Interviewer: What is the target?

Designer: A head-closure protein from an unclassified member of the Zobellviridae. The binder is a nanobody, and both chains are numbered sequentially. Every structure and outcome here is a model prediction, so experiments might disagree.

Interviewer: The target sequence is: MARESITTGATGGNKRRAATHYGRRVNDTEHLAKLHLKHGEEVLEVTFRYDTFPALGEDELILRIPQYAQVQSARLQVTVPFVGGDALKVGTGDSEGGNLSEVSLVTETDAPVADIGAIGAIIDGTGTLVGGNAIPDERQVYVTQDGTFTAGEATLTVIYRRYVDRADQFNDDL

The starting nanobody is: EVQLVESGGGLVQAGGSLRLSCVASGIPFGNYFHAWYRQPPGNERDWVATILRTRIRYADSVKGRFTVSRDNAKNTLYLQMNSLEPEDTATYYCWDQARSIWGQGTLVTVSS

Structure prediction before any mutation:
């Protein structure tokens, strides 16, 4: 009896389980199906909880915006109200913590607890990369909080357009 | 209230060693993403090293000289700095990603 509970608790919440469970996979061809969007738009989507934020360097929960991508939107949709904290933020950076931009997708004024404390809330991010220029570097997406949330679940959706491979543009005709 | 407090900075001769500490209060570190940054006088803050769970990464300029470790029982992040050079002179900061908090910094001065 007690040992069964301990074993179950010991495996709960690890990065692999959290990423698989709440980083909802688009079905088998969902990444590919969304990659067949008109005009070459691609969609990245992850569901996360207040205690399992996407982090830099996470192997199983890495959200990547490829090189030469232009972010067209970043959206949070709240599926479980957030409680206890002050705001969510969505940023980008290198997997080791270089080139950090904590609010490049969703700012603290986009996603205050007053807004994300409601089920079904939809937050459109106004971070510096949203609607900005395509960037030459690949970036990882990560989530931070102001304050400390004790409940909450949301789905982050990032839509971007990847332009032509810049390597081909620089090969022979420069 | 959650705070990060760095300590262990000071004046050291080139070639010397220092060990920096970053103590978290209010909440435990856990195995989340933490990092060391440094800000040389008159310059921007540069990344030094990160630890996520057990994975550790270093900036090229400090590889082989600096070592990061974390003691969750003491709620402390460490930066062991060996073979210090004048270019390592900076205020050193620790960072907690999940809570987006920085420490106040500890000054390291490396003399020729």
């Amino acid at each position: 009896m007690a040992r069964e509970s301990i074993t179950t608790g010991a495996t709960g919440g690890n990065k692999r389980r959290a990423a698989t469970h709440y980083g909802r996979r688009v079905n088998d061809t969902e990444h590919l199906a969304k990659l067949h969007l008109k005009h070459g738009e691609e969609v990245l989507e992850v569901t996360f909880r207040y205690d399992t934020f996407p982090a830099l360097g996470e192997d199983e929960l890495i959200l990547r915006i490829p090189q030469y991508a232009q972010v067209q939107s970043a959206r949070l949709q709240v599926t479980v109200p957030f409680v206890g904290g002050d705001a969510l933020k969505v940023g980008t950076g290198d997997s080791e913590g270089g080139n950090l931009s904590e609010v490049s997708l969703v700012t603290e004024t986009d996603a205050p607890v007053a807004d994300i404390g409601a089920i079904g809330a939809i937050i459109d991010g106004t971070g510096t990369l949203v609607g900005g220029n395509a960037i030459p570097d690949e970036r990882q997406v990560y989530v931070t909080q102001d304050g400390t949330f004790t409940a909450g679940e949301a789905t982050l959706t990032v839509i971007y357009r990847r332009y032509v491979d810049r390597a081909d543009q620089f090969n022979d005709d420069l | 209230e959650v705070q990060l407090v760095e300590s262990g900075g000071g004046l050291v001769q080139a070639g010397g060693s220092l060990r920096l500490s970053c103590v978290a209060s209010g909440i435990p570190f856990g195995n989340y993403f933490h990092a060391w940054y440094r800000q040389p006088p008159g310059n921007e803050r540069d990344w030094v090293a990160t630890i996520l769970r057990t994975r550790i990464r270093y900036a090229d300029s400090v590889k082989g000289r600096f070592t990061v470790s974390r003691d969750n029982a003491k709620n402390t992040l460490y930066l062991q700095m060996n073979s210090l050079e004048p270019e390592d002179t900076a205020t050193y900061y620790c960072w907690d990603q999940a809570r987006s908090i920085w420490g106040q910094g500890t000054l390291v001065t490396v003399s020729s």

Where is the site?

Designer: It takes in the target's strand from Tyr142 to Gln145 and several loops, including Tyr50 to Asp59 and the stretch from Glu96 to Glu102. The starting nanobody has no reliable modelled pose, so its contacts are unknown.

Interviewer: The first step is F33N/L52R, in the binder's CDR1 and CDR2. What consequence does it have for predicted binding?

Designer: Essentially none. Trading two hydrophobic side chains for polar ones leaves the pose uncertain, and the starting design remains the running best.

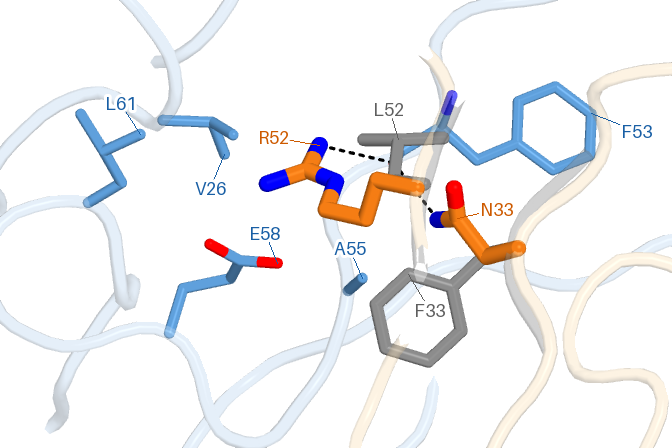
F33N/L52R near target Phe53, Ala55 and Glu58, with old side chains gray, new ones orange and target residues blue. Here and below, any dashes link polar atoms that lie close in one sampled model; a bond that most other predictions lack is treated as absent in the text.

Interviewer: Does predicted binding rise after R55Q, which removes a positive charge from CDR2?

Designer: No, it falls. The charge may be useful against such an acidic site, but neither design has a pose firm enough to tell.

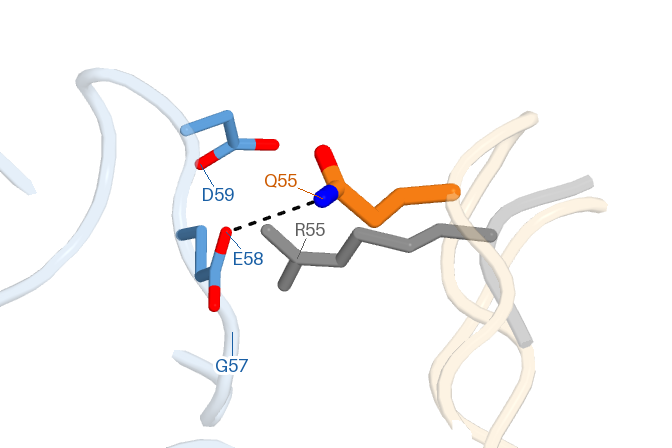
R55Q with target Gly57, Glu58 and Asp59.

Interviewer: Suppose someone swapped in P28L/I56T/R57Y, across CDR1 and CDR2. Would that be an upgrade?

Designer: No, a predicted downgrade. The pose stays unresolved, so no contacts explain the loss.

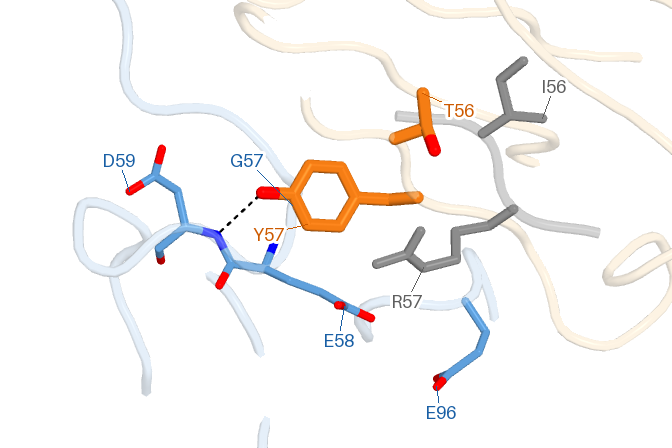
I56T and R57Y with target Gly57, Glu58, Asp59 and Glu96.

Interviewer: Tell me whether Y32L/R57Y/R99S, one substitution in each CDR, binds better or worse than the running best.

Designer: Worse, in the model. It removes two arginines, but with the pose still unsettled I can't assign blame.

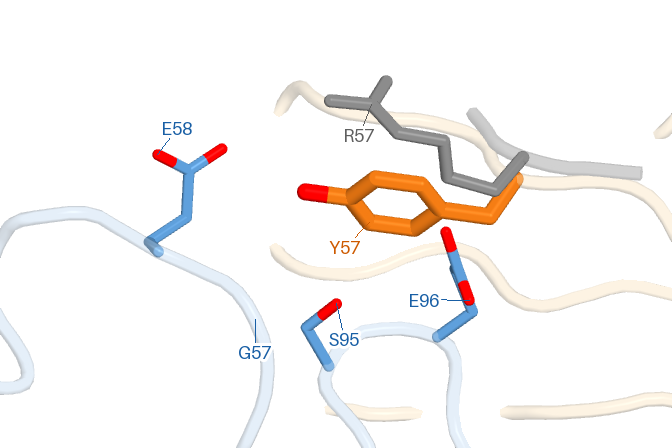
R57Y with target Gly57, Glu58, Ser95 and Glu96.

Interviewer: What does F33Q alone do to the starting design's predicted binding?

Designer: Binding becomes stronger, and a well-defined pose appears. The binder's Gln33 rests against target Ala55 and hydrogen bonds to the backbone of Leu56. Its amide can pair with exposed backbone as phenylalanine cannot, which may help, although the shorter asparagine brought no gain alongside L52R. F33Q is carried forward.

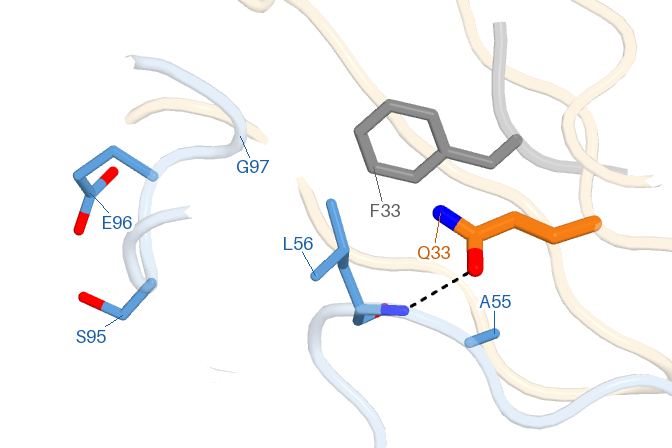
F33Q with target Ala55, Leu56 and Glu96.

Interviewer: In that pose, binder Arg57 hydrogen bonds to the backbone of target Ser95. Does predicted binding rise with R57Y alone?

Designer: No, it falls, and the pose becomes uncertain again. In this design, tyrosine apparently cannot replace the arginine's long reach to that backbone.

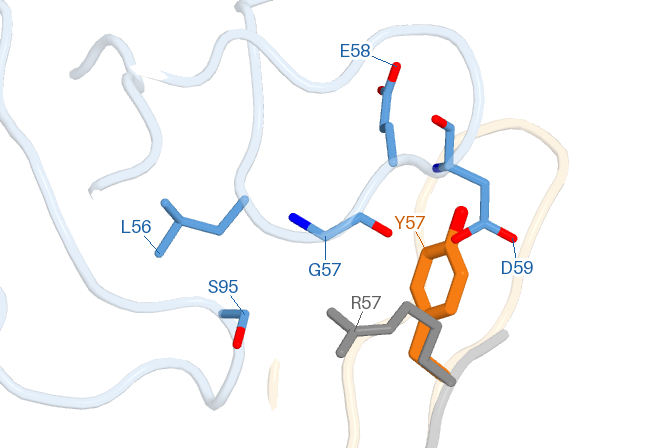
R57Y with target Gly57, Glu58, Asp59 and Ser95.

Interviewer: Now consider R57Y/Q97G/A98V. Besides Arg57's bond, binder Gln97 bonds to the backbone of target Pro54 and Val143 and lies against Ala55 and Tyr142. Binder Ala98 touches Phe53 and pairs backbones with Gln145. Would this be an upgrade?

Designer: No, a large predicted downgrade, with no dependable pose. Glycine strips away a well-connected side chain, and branched valine may crowd the backbone pairing. Either could add to the cost of R57Y.

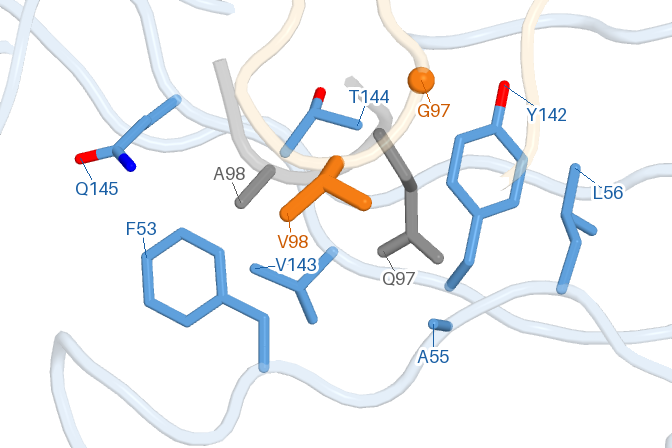
Q97G and A98V with target Phe53, Ala55 and Tyr142 to Gln145.

Interviewer: Binder Tyr32 bonds to the backbone of target Tyr50 and leans on Asp51. Is Y32Q/R57Y, which also replaces the arginine bonded to Ser95, better or worse than the running best?

Designer: It is predicted to be worse, and the pose is lost. R57Y did that by itself, so this says little about Gln32.

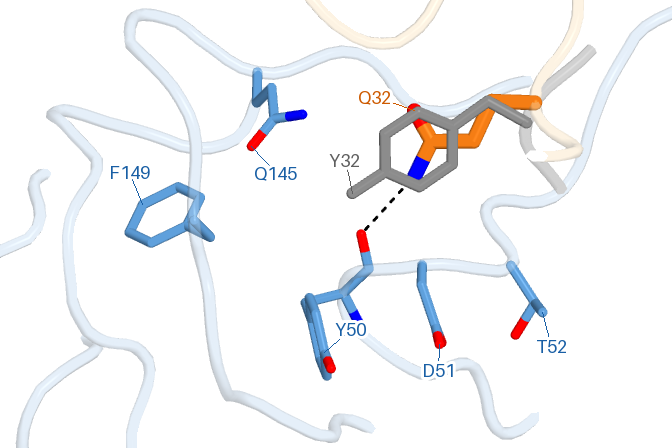
Y32Q with target Tyr50, Asp51 and Thr52.

Interviewer: Y32Q/Q33G changes that same tyrosine, plus the glutamine touching target Ala55 and Leu56. What is the consequence?

Designer: Predicted binding becomes stronger, making this the running best. Gln32 keeps the contact with Asp51, while Gly33 makes no lasting contact. Binder Gln97 now bonds to the Leu56 backbone instead of Pro54 and Val143. Binder Arg57 gains a bond to the backbone of target Gly57, and binder Arg99 one to Thr148. Smaller CDR1 side chains may let the other loops settle differently, though the two substitutions share the credit.

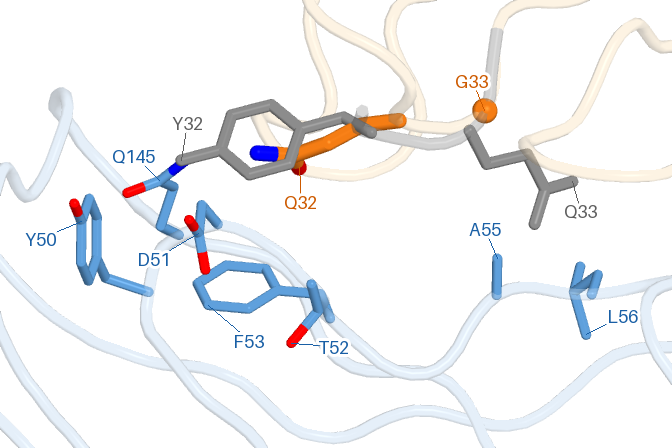
Y32Q/Q33G with target Tyr50, Asp51, Ala55 and Leu56.

Interviewer: Binder Arg57 now sits on target Gly57, and binder Ser100 bonds to Glu102 and touches Thr144. Does predicted binding rise after R57Y/S100N?

Designer: No, it falls steeply, and no trustworthy pose remains. Asparagine may be too large for the serine's niche, but its effect can't be separated from the tyrosine's.

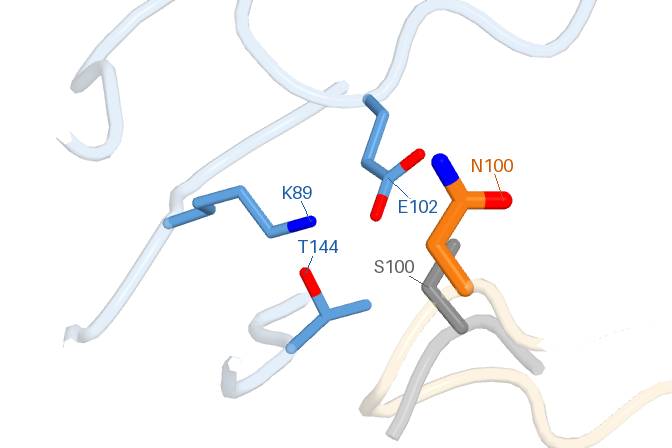
S100N with target Lys89, Glu102 and Thr144.

Interviewer: Suppose we take R57Y/A98L/R99H. Arg57 holds target Gly57, Ala98 meets Phe53 and Gln145, and Arg99 lies along Gln145 and bonds to Thr148. An upgrade?

Designer: No, a predicted downgrade, though a pose survives. Tyr57 lies against target Glu96. Leu98 still touches Phe53 but loses the backbone pairing with Gln145, and His99 only grazes Gln145, Gly147 and Thr148. A looser hold by CDR3 is a plausible cause.

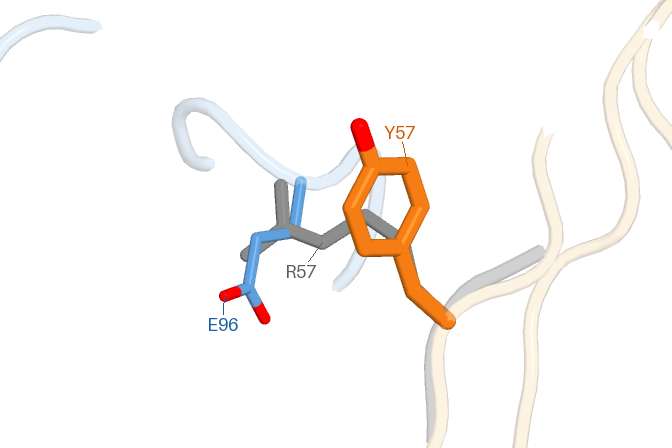
R57Y with target Glu96.

Interviewer: Binder Thr54 bonds to target Glu58, Trp95 presses on Leu100 and Tyr142, and Ala98 sits by Phe53 and Gln145. Does T54S/W95R/A98S leave binding better or worse?

Designer: Far worse, by prediction, with no settled pose. I suspect the arginine most, since it puts a charge where a broad ring covered hydrophobic surface, but nothing isolates it.

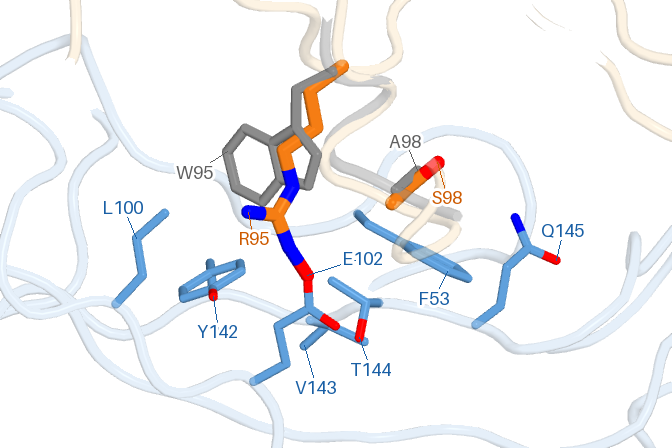
W95R and A98S with target Phe53, Leu100, Tyr142 and Gln145.

Interviewer: T54D/R57Y/R99N replaces the binder residues that bond to target Glu58, Gly57 and Thr148, respectively. What happens to predicted binding?

Designer: It becomes much stronger, and all three are carried forward. Tyr57 now lies along target Gly57, Glu58 and Asp59. Asn99 bonds to Gln145, and Asp54 has no stable partner. Binder Gln32 adds contacts with Thr52 and Phe53, including a bond to the latter's backbone, while framework Tyr37 and Trp47 lose some contacts around target Glu96 to Leu100.

Interviewer: Why would tyrosine suit position 57 here?

Designer: The binder seems to shift toward the target's Tyr50 to Asp59 loop, giving the ring a surface to lie on. Its value probably depends on the accompanying substitutions.

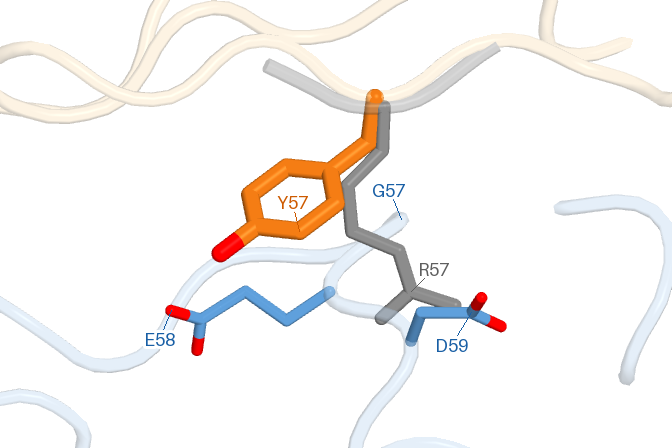
R57Y with target Gly57, Glu58 and Asp59.

Interviewer: Binder Arg53 touches and bonds to target Thr52, Arg55 just brushes Glu60, and Asn99 bonds to Gln145. Does predicted binding rise after R53G/R55K/N99R?

Designer: Yes, it rises, giving a new running best. Gly53 gives up the Thr52 contact, but Lys55 forms a salt bridge with target Glu30. Arg99 regains Thr148, and binder Ala98 adds packing against Gln145. The new charge pair may contribute. Since arginine returns at 99 without an overall loss, asparagine there seems dispensable.

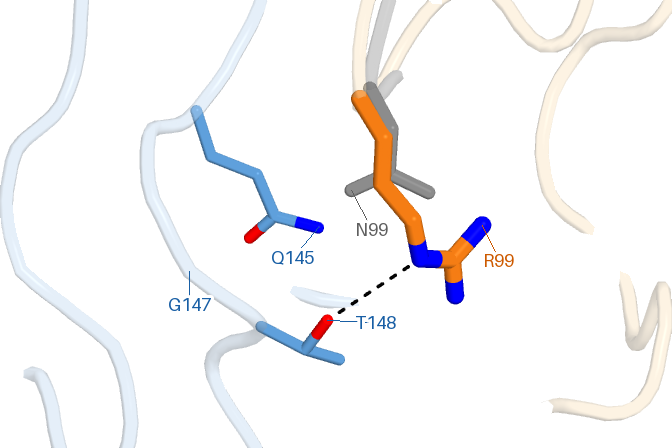
N99R with target Gln145, Gly147 and Thr148.

Interviewer: Binder Gln32 now has backbone bonds with target Tyr50, Asp51 and Phe53 and also touches Thr52, while Tyr57 covers Gly57 to Asp59. Would Q32L/Y57R be an upgrade?

Designer: No, a large predicted downgrade. Leu32 still touches Asp51 and Phe53, but the hydrogen bonds disappear. Arg57 keeps Gly57 and makes a salt bridge with Asp59, yet loses Glu58. That bridge apparently cannot repay the lost bonds and ring packing, though I can't divide the loss between the two substitutions.

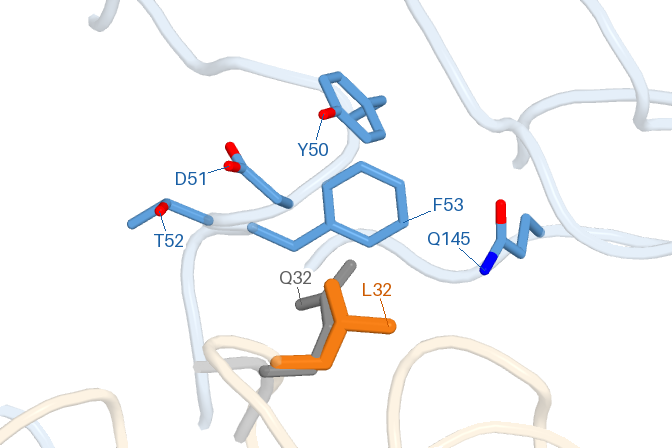
Q32L with target Tyr50, Asp51, Thr52 and Phe53.

Interviewer: Which design is best overall?

Designer: The one reached with R53G/R55K/N99R. It differs from the start by Y32Q/F33G/R53G/T54D/R55K/R57Y, has a confidently modelled interface, and is predicted to bind far better.

Its sequence is: EVQLVESGGGLVQAGGSLRLSCVASGIPFGNQGHAWYRQPPGNERDWVATILGDKIYYADSVKGRFTVSRDNAKNTLYLQMNSLEPEDTATYYCWDQARSIWGQGTLVTVSS

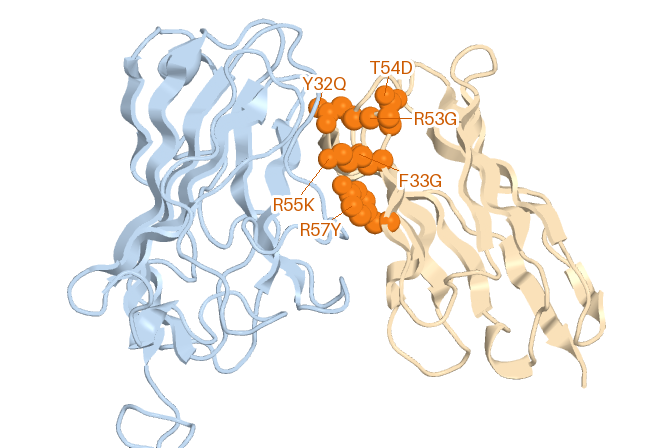
The whole final complex, with the target pale blue, the binder pale orange and side chains that differ from the start as orange spheres.

Interviewer: So what does this target want from a binder?

Designer: The predictions favor polar groups that pair with its exposed backbone. Binder Gln32 does this at target Tyr50, Asp51 and Phe53, Thr50 at Leu56, and Gln97 at Pro54, Leu56 and Val143. A small Ala98 pairs backbones with Gln145, while Arg99 and Ser100 bond to Thr148 and Glu102.

They also favor aromatic cover, with binder Trp95 over target Leu56, Leu100 and Tyr142, and framework Tyr37, Trp47 and Trp102 around target Gly97 and Leu100. In CDR2, Leu52 rests on target Thr52, Ala55 and Glu58, and a positive Lys55 meets Glu30. Tyrosine at 57 is favored only in the later setting that includes Asp54. Glycine is enough at binder positions 33 and 53.

The predictions argue against leucine at 32, charge at 95, glycine at 97 and extra bulk at 98 or 100. Each of those came with other substitutions, so they are cautions rather than isolated effects.